# Side-chain swaps in a minibinder against a DUF7793 protein

The target was a DUF7793 domain-containing protein from an uncultured Aureispira species.

Target sequence: MDKEKIVTGNIVNYLSRLDDIVEISDNEDWDQPNTLDAAKQDTLLFKKLVEGQRSKGVFIKVGDKHLSKELIHYYQTVEFGEVARALLINSFGSRIMGNLYLKLFGGKPNEAGRVVPIKLFTKKKEAIKWLLQEVKRAKQ

Starting binder sequence: DDDDDDDDDEARKRRLYNLLRTLIDLAEYLKEEEKKSGDSDDGSESKKLKALRKIAKAYIKELKKEVKNYNSSELKKAIKELTKILKQ

Predicted structure:
């Protein structure tokens, strides 16, 4: 498994792949409350990671940590600049959360007025294929 | 790689509890959004709350089944709280 660049955040970790995809997963070593400030710091790390690079697809392994009202609102509205977002739902809880997220917030503009395509997948390979298609489309 | 390490009951209980708490907070968030739109019709905000109730109702049976797998007062209390807030 090739690792291009790994950035450890507060709530999440980032893996910047060579193929214009950033993978996001829970930071399992994070034992502090998931505060809005911690999430905002993680957002800044993402933006620094992709600074000056081409548009990215984002692959999220949907986590199992509690999301407060503040974080739900923040993650719905924050502009990351990604061209597409794929959510991996491979557990009972992630299936519920992913479907709710998509039904409630899919197709809605973020704080920058952009509507980011969001799609659910049960298999990582299919998520990656779709993200690469979206990255290619964005370059046109 | 195999990133799943949910091979014990305590981890599964914690994940289920976190899920239930997140659903409760989502319901509270949507109720607050509904109040903010009170100077307009019961439009998109009311519809989001209805969608949450519909989806949660579809999963509530599975959630109760999962709670029954564990002898946990915290889980029983959380599923009861979720059920109550969704009926409001």
């Amino acid at each position: 498994m090739d690792k291009e660049k790994i950035v450890t955040g507060n709530i999440v970790n980032y893996l910047s792949r060579l193929d214009d995809i950033v993978e996001i997963s829970d930071n399992e070593d994070w034992d502090q409350p998931n505060t809005l400030d911690a999430a905002k710091q993680d957002t800044l790390l993402f933006k620094k990671l992709v600074e000056g690079q081409r548009s990215k697809g984002v692959f999220i392994k949907v986590g199992d940590k509690h999301l407060s009202k503040e974080l739900i609102h923040y993650y719905q509205t924050v502009e990351f600049g990604e061209v597409a977002r794929a959510l991996l739902i491979n557990s009972f809880g992630s299936r519920i959360m992913g479907n709710l997220y998509l039904k409630l917030f899919g197709g809605k503009p973020n704080e920058a007025g952009r509507v980011v395509p969001i799609k659910l997948f049960t298999k990582k390979k299919e998520a990656i294929k779709w993200l690469l298609q979206e990255v290619k489309r964005a370059k046109q | 790689d195999d990133d799943d390490d949910d091979d014990d009951d305590e981890a599964r209980k914690r994940r289920l509890y976190n899920l239930l708490r997140t659903l409760i907070d989502l319901a509270e968030y949507l109720k607050e959004e509904e109040k903010k739109s009170g100077d307009s019709d019961d439009g998109s905000e009311s519809k989001k709350l209805k969608a949450l109730r519909k989806i949660a109702k579809a999963y509530i049976k599975e959630l109760k089944k999962e709670v029954k797998n564990y002898n946990s007062s915290e889980l029983k209390k959380a599923i009861k709280e979720l059920t109550k807030i969704l009926k409001q």

All structures and binding effects described here were computed, not measured.

## Trial 1: L19I

Binder L19, in helix 1, rested against the target's hydrophobic F92, I96 and M97. For L19I, predicted binding was lower, so the starting design remained the current lead. Isoleucine touched target G93 and I96 but left F92 and M97. Its branch near the backbone probably suited this patch less well.

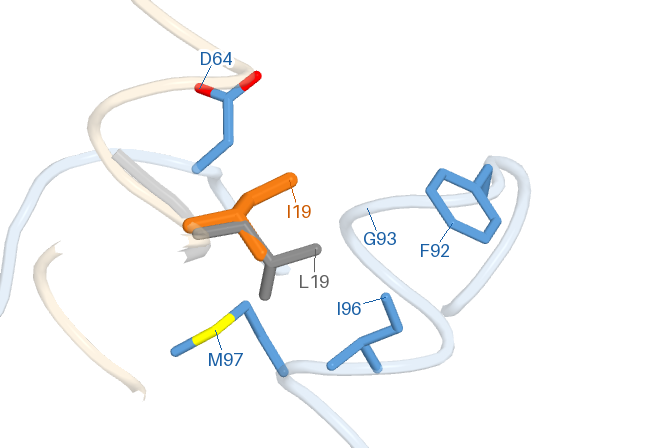
L19I beside target D64, F92, G93, I96 and M97, with the old side chain gray, the new one orange and target residues blue. Dashes in these pictures mark polar contacts in a single prediction; the discussion ignores those that don't recur across predictions.

## Trial 2: R21T

Binder R21, in helix 1, lay against target H66. Our calculations indicated that R21T was roughly neutral toward complex formation, and it was not kept. Threonine only grazed H66, suggesting that this contact mattered little.

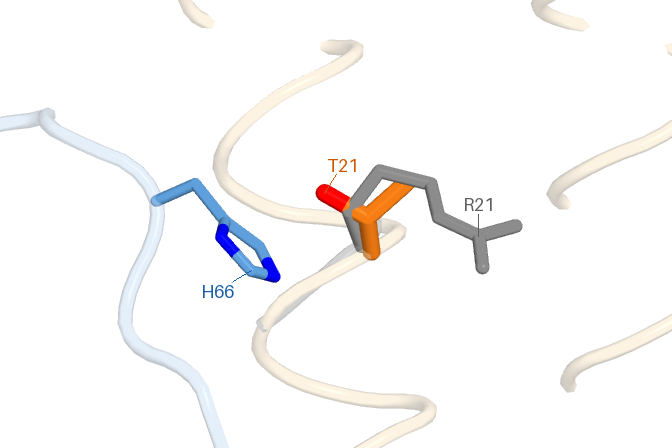
R21T beside target H66.

## Trial 3: R21V

Here valine replaced the same arginine next to target H66. Modelled binding was essentially unaffected, and R21 stayed. Valine preserved the contact, so a positive charge seemed unnecessary here.

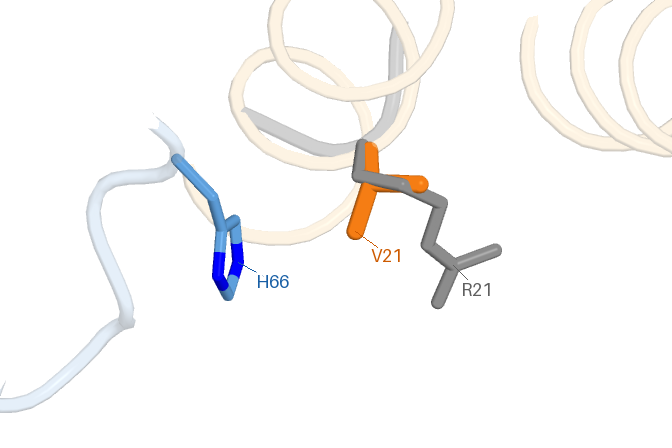
R21V beside target H66.

## Trial 4: D3A+L16G+L19I

Binder D3, in a loop, had no lasting target contact. In helix 1, L16 brushed target F92, while L19 met F92, I96 and M97. The computed verdict was weaker binding, and the swaps were dropped. Neither A3 nor G16 engaged the target, and I19 touched target D64, G93 and M97. L19I had already hurt alone, and glycine may also have loosened the helix.

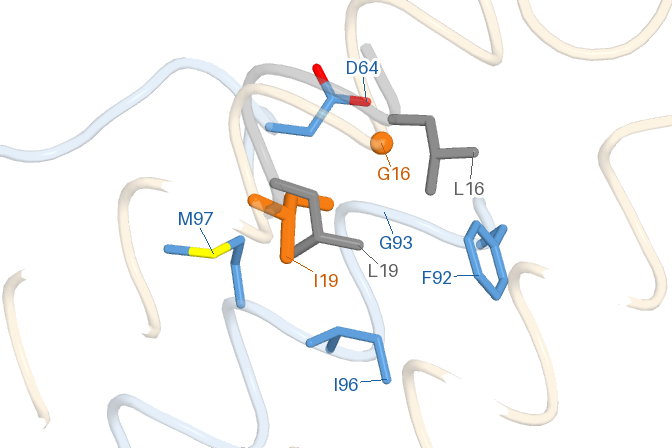
L16G+L19I near target F92, G93, I96 and M97.

## Trial 5: L19E+E28L

Binder L19 occupied the hydrophobic patch, and E28, further along helix 1, formed a salt bridge with target K69. The predicted outcome of L19E+E28L was a large loss, and the current lead stood. The binder could not be placed reliably, so its new contacts were unknown. Burying a charge was a plausible cause, though removing the acid beside K69 may have contributed.

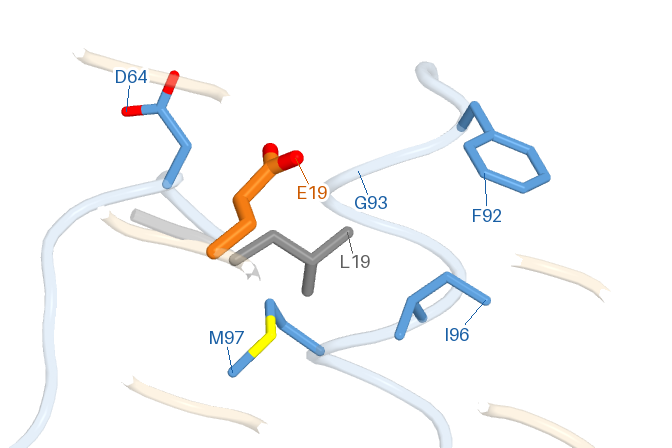
L19E near target F92, G93, I96 and M97.

## Trial 6: E32I+K48Y

Binder E32, in helix 1, also formed a salt bridge with target K69, while K48, in helix 2, skimmed target L104 and K108. By the model's reckoning, E32I+K48Y bound more weakly than the current lead, and it was discarded. Tyrosine settled against L104 and K108, but isoleucine scarcely reached K69. The lost salt bridge may have outweighed the added packing.

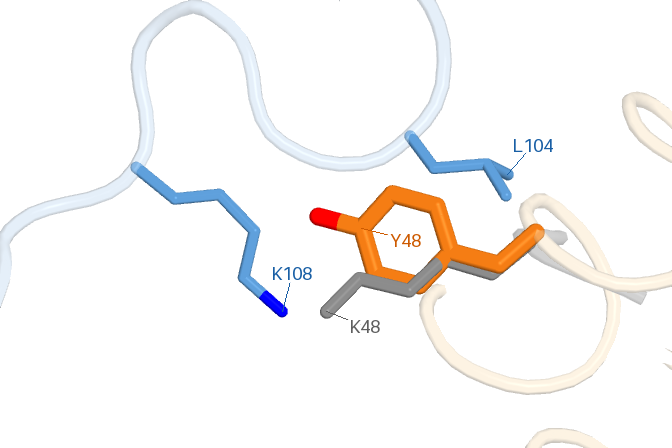
K48Y beside target L104 and K108.

## Trial 7: D25I+L30V

In helix 1, binder D25 hydrogen-bonded to target H66 and touched S68 and K69, while binder L30 grazed target L104. For D25I+L30V, predicted binding was far lower, and neither swap was kept. No trustworthy bound arrangement emerged. Isoleucine's side chain could not supply aspartate's hydrogen bond, a possible cause, although neither swap was tested alone.

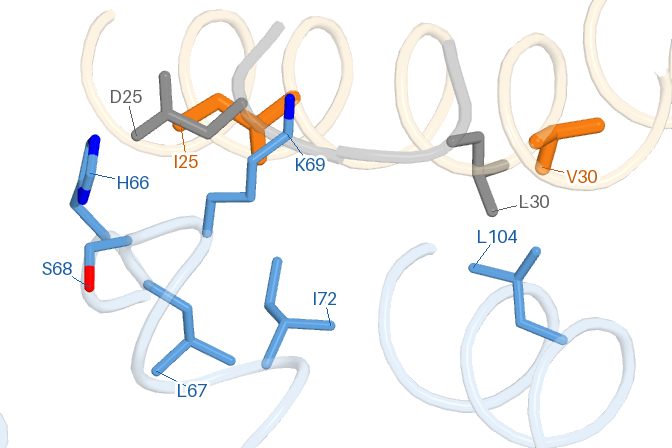
D25I+L30V near target H66, S68, K69 and L104.

## Trial 8: L52D

Binder L52, in helix 2, leaned on target L100. Our calculations indicated that L52D disfavored complex formation, so leucine stayed. Aspartate lay against target L104 instead, and binder Y29 lost its hydrogen bond to target H73. A carboxylate was probably costly among these leucines.

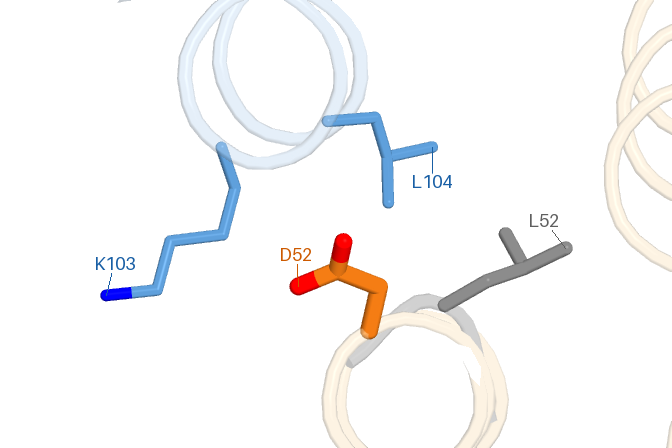
L52D near target K103 and L104, with the old binder overlaid on the new pose.

## Trial 9: L19M

Here flexible methionine replaced binder L19, the neighbor of target F92, I96 and M97. Modelled binding was diminished, and the swap was set aside. Methionine reached target F92, G93 and I96 but missed M97. Together with L19I, this suggested that the patch required leucine's shape as well as its hydrophobicity.

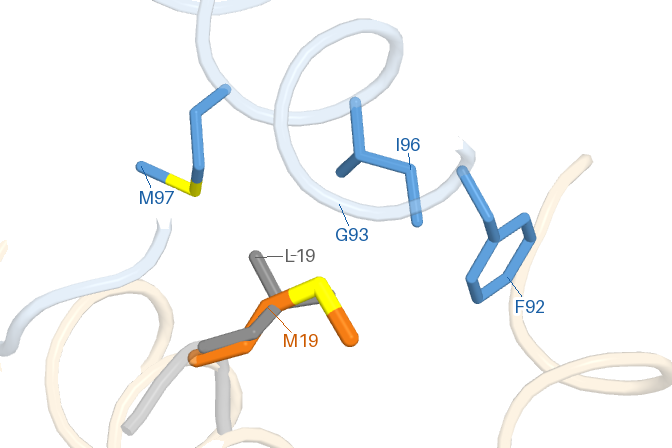
L19M beside target F92, G93, I96 and M97.

## Trial 10: T22S

Binder T22, in helix 1, hydrogen-bonded to the backbone of target L67 and touched L67 and M97. The computed verdict on T22S was improved binding, making this the current lead. Serine kept the hydrogen bond, while binder L23 gained contact with target M97, and binder L30 with target L104 and F105. Removing a methyl group may have let the helix seat more snugly.

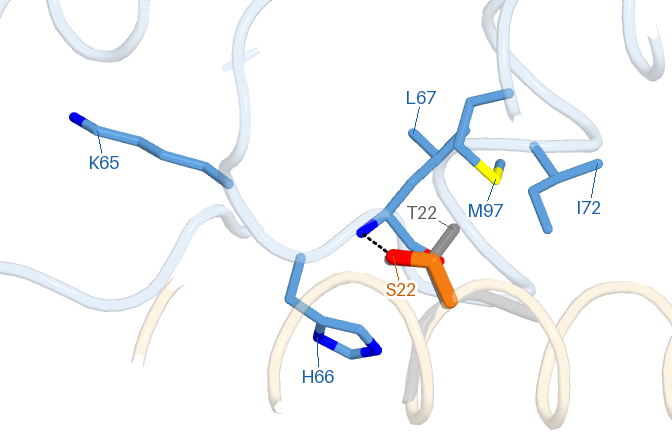
T22S near target H66, L67 and M97.

## Trial 11: E28D+E32D

Binder E28 and E32 both formed salt bridges with target K69. The predicted outcome of shortening them was no real change, and the glutamates stayed. Both aspartates kept the bridges, suggesting that charge mattered more than reach.

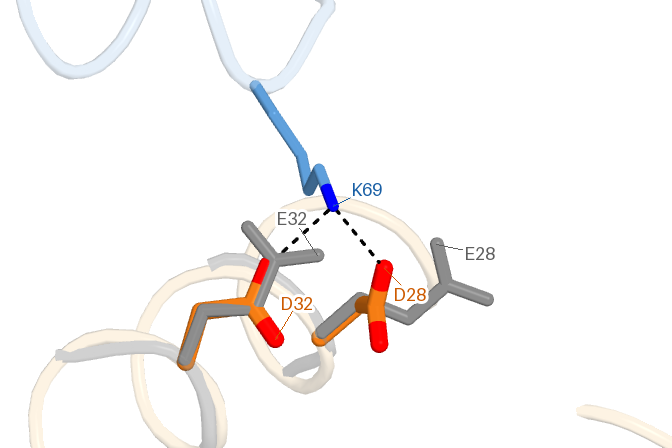
E28D+E32D beside target K69.

## Trial 12: L23I+K48R

Binder L23, in helix 1, touched target I96 and M97, and binder K48 now rested on target L104, near the like-charged K108. By the model's reckoning, L23I+K48R was a stronger binder, and it became the current lead. Isoleucine met target L100. Arginine lay against L104 and K108 and hydrogen-bonded to the L104 backbone, despite the nearby positive charge. Either the bond or the repacking could have explained the gain.

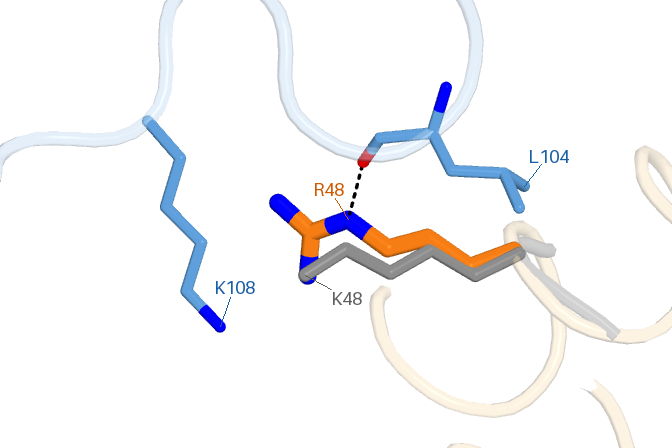
K48R beside target L104 and K108.

## Trial 13: L26F

Binder L26, in helix 1, sat among target I72, L100, L104 and F105. For L26F, predicted binding was lower, and leucine was retained. The ring added target L67, M97 and Y101 but lost F105. Binder Y29 also lost a hydrogen bond to target Q76, and binder E66 left target F92. The extra bulk probably disturbed the wider fit.

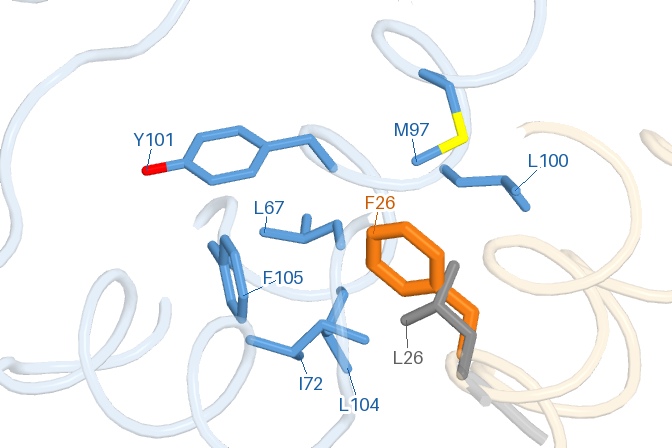
L26F among target I72, M97, L100, Y101, L104 and F105.

## Trial 14: E74V

Binder E74, in helix 3, made no persistent target contact. Our calculations indicated that E74V was about neutral, and it was not adopted. Valine also stayed clear of the target, which likely explained the result.

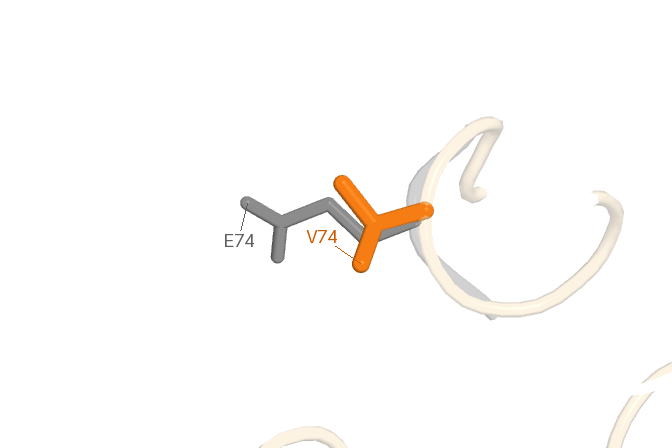
E74V, with no target residue near enough to draw.

## Trial 15: L19F+S22E

Here larger residues replaced binder L19, which touched target F92, G93, I96 and M97, and binder S22, which hydrogen-bonded to the target's L67 backbone. Modelled binding was greatly diminished, and both swaps were dropped. The complex was too uncertain to assign contacts. Crowding at either site, or loss of the hydroxyl, could have been responsible.

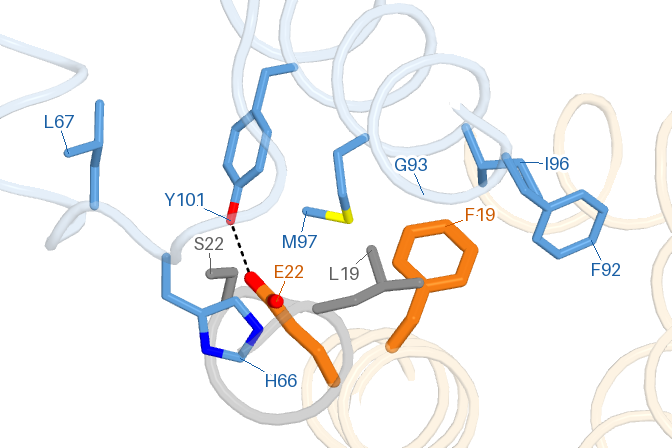
L19F+S22E near target L67, F92, I96 and M97.

## Trial 16: Y59I+E62D+L63F

In helix 2, binder Y59 touched target I96, and binder L63 touched F92 and I96. Binder E62 lay against target F92 and formed a salt bridge with R95. The computed verdict was much weaker binding, leaving the current lead unchanged. I59 and F63 kept their partners, but D62 disengaged. The shorter acid probably could not reach R95, though the other swaps may have shared the blame.

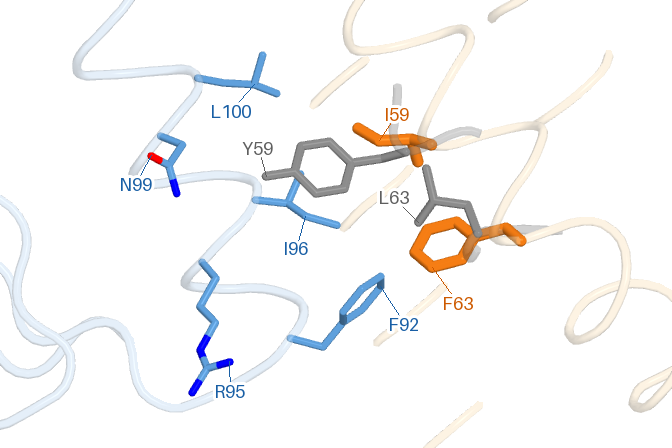
Y59I+L63F near target F92, R95 and I96.

## Trial 17: L26F+Y59Q

Binder L26 lay among target I72, L100, L104 and F105, and binder Y59 against target I96. The predicted outcome of L26F+Y59Q was a large loss, and the pair was discarded. The new ring again reached target L67, M97 and Y101, and glutamine still touched I96, but binder R48 lost its hydrogen bond to the target backbone. The drop exceeded that for L26F alone, suggesting that glutamine replaced tyrosine poorly.

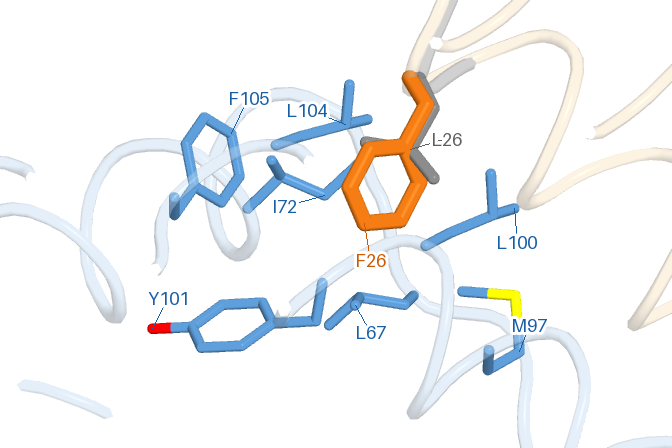
L26F among target L67, I72, M97, Y101, L104 and F105.

## Trial 18: R12K+L52V+I55L

Binder R12, in helix 1, had no stable target contact. In helix 2, L52 now touched target L104, and I55 met target L100 and K103. By the model's reckoning, this variant bound more strongly than the current lead and replaced it. K12 remained unengaged, V52 added target K103, and L55 added target N99. Binder E45 gained a salt bridge with target K108, and binder D25 a hydrogen bond to the target's K69 backbone, while binder Y29 lost its bonds to target H73 and Q76. Repacking along helix 2 seemed the likeliest cause, but no swap was isolated.

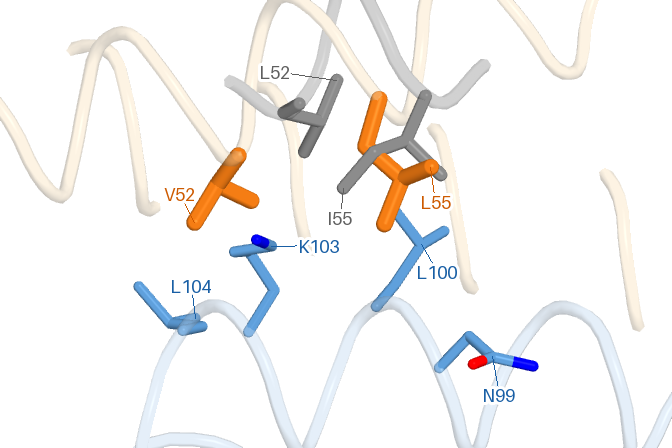
L52V+I55L beside target N99, L100, K103 and L104.

## The resulting design and its lessons

The best design came from trial 18 and carried R12K+T22S+L23I+K48R+L52V+I55L. It was predicted to bind far better than the start, with a confidently modelled interface.

Final binder sequence: DDDDDDDDDEAKKRRLYNLLRSIIDLAEYLKEEEKKSGDSDDGSESKRLKAVRKLAKAYIKELKKEVKNYNSSELKKAIKELTKILKQ

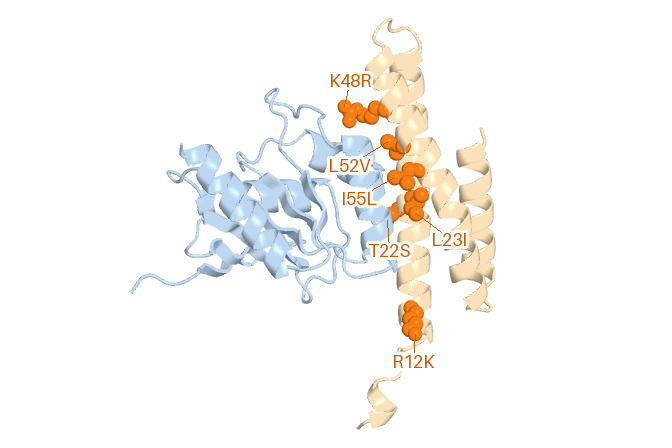
The final complex, with the target pale blue, the binder pale orange and side chains changed from the start as orange spheres.

The predictions favored closely fitted hydrophobic side chains against the target surface from F92 to F105. On the binder, that meant leucine at 19 and 26, probably tyrosine at 59, and aliphatic residues at 23, 52 and 55, whose gains came only in combinations.

Around this core, they favored a small hydroxyl at binder position 22 for the target's L67 backbone. The best model also paired binder D25 with target H66, binder E32 with target K69, and binder E62 with target R95, while binder R48 reached the target's G106 backbone. Binder positions 21 and 74 tolerated the swaps tried, and either acid served at 28 and 32.

The predictions argued against acids at binder positions 19 and 52, reshaping L19 and enlarging L26. Less directly, they also argued against enlarging S22 or removing the acids that paired with the target.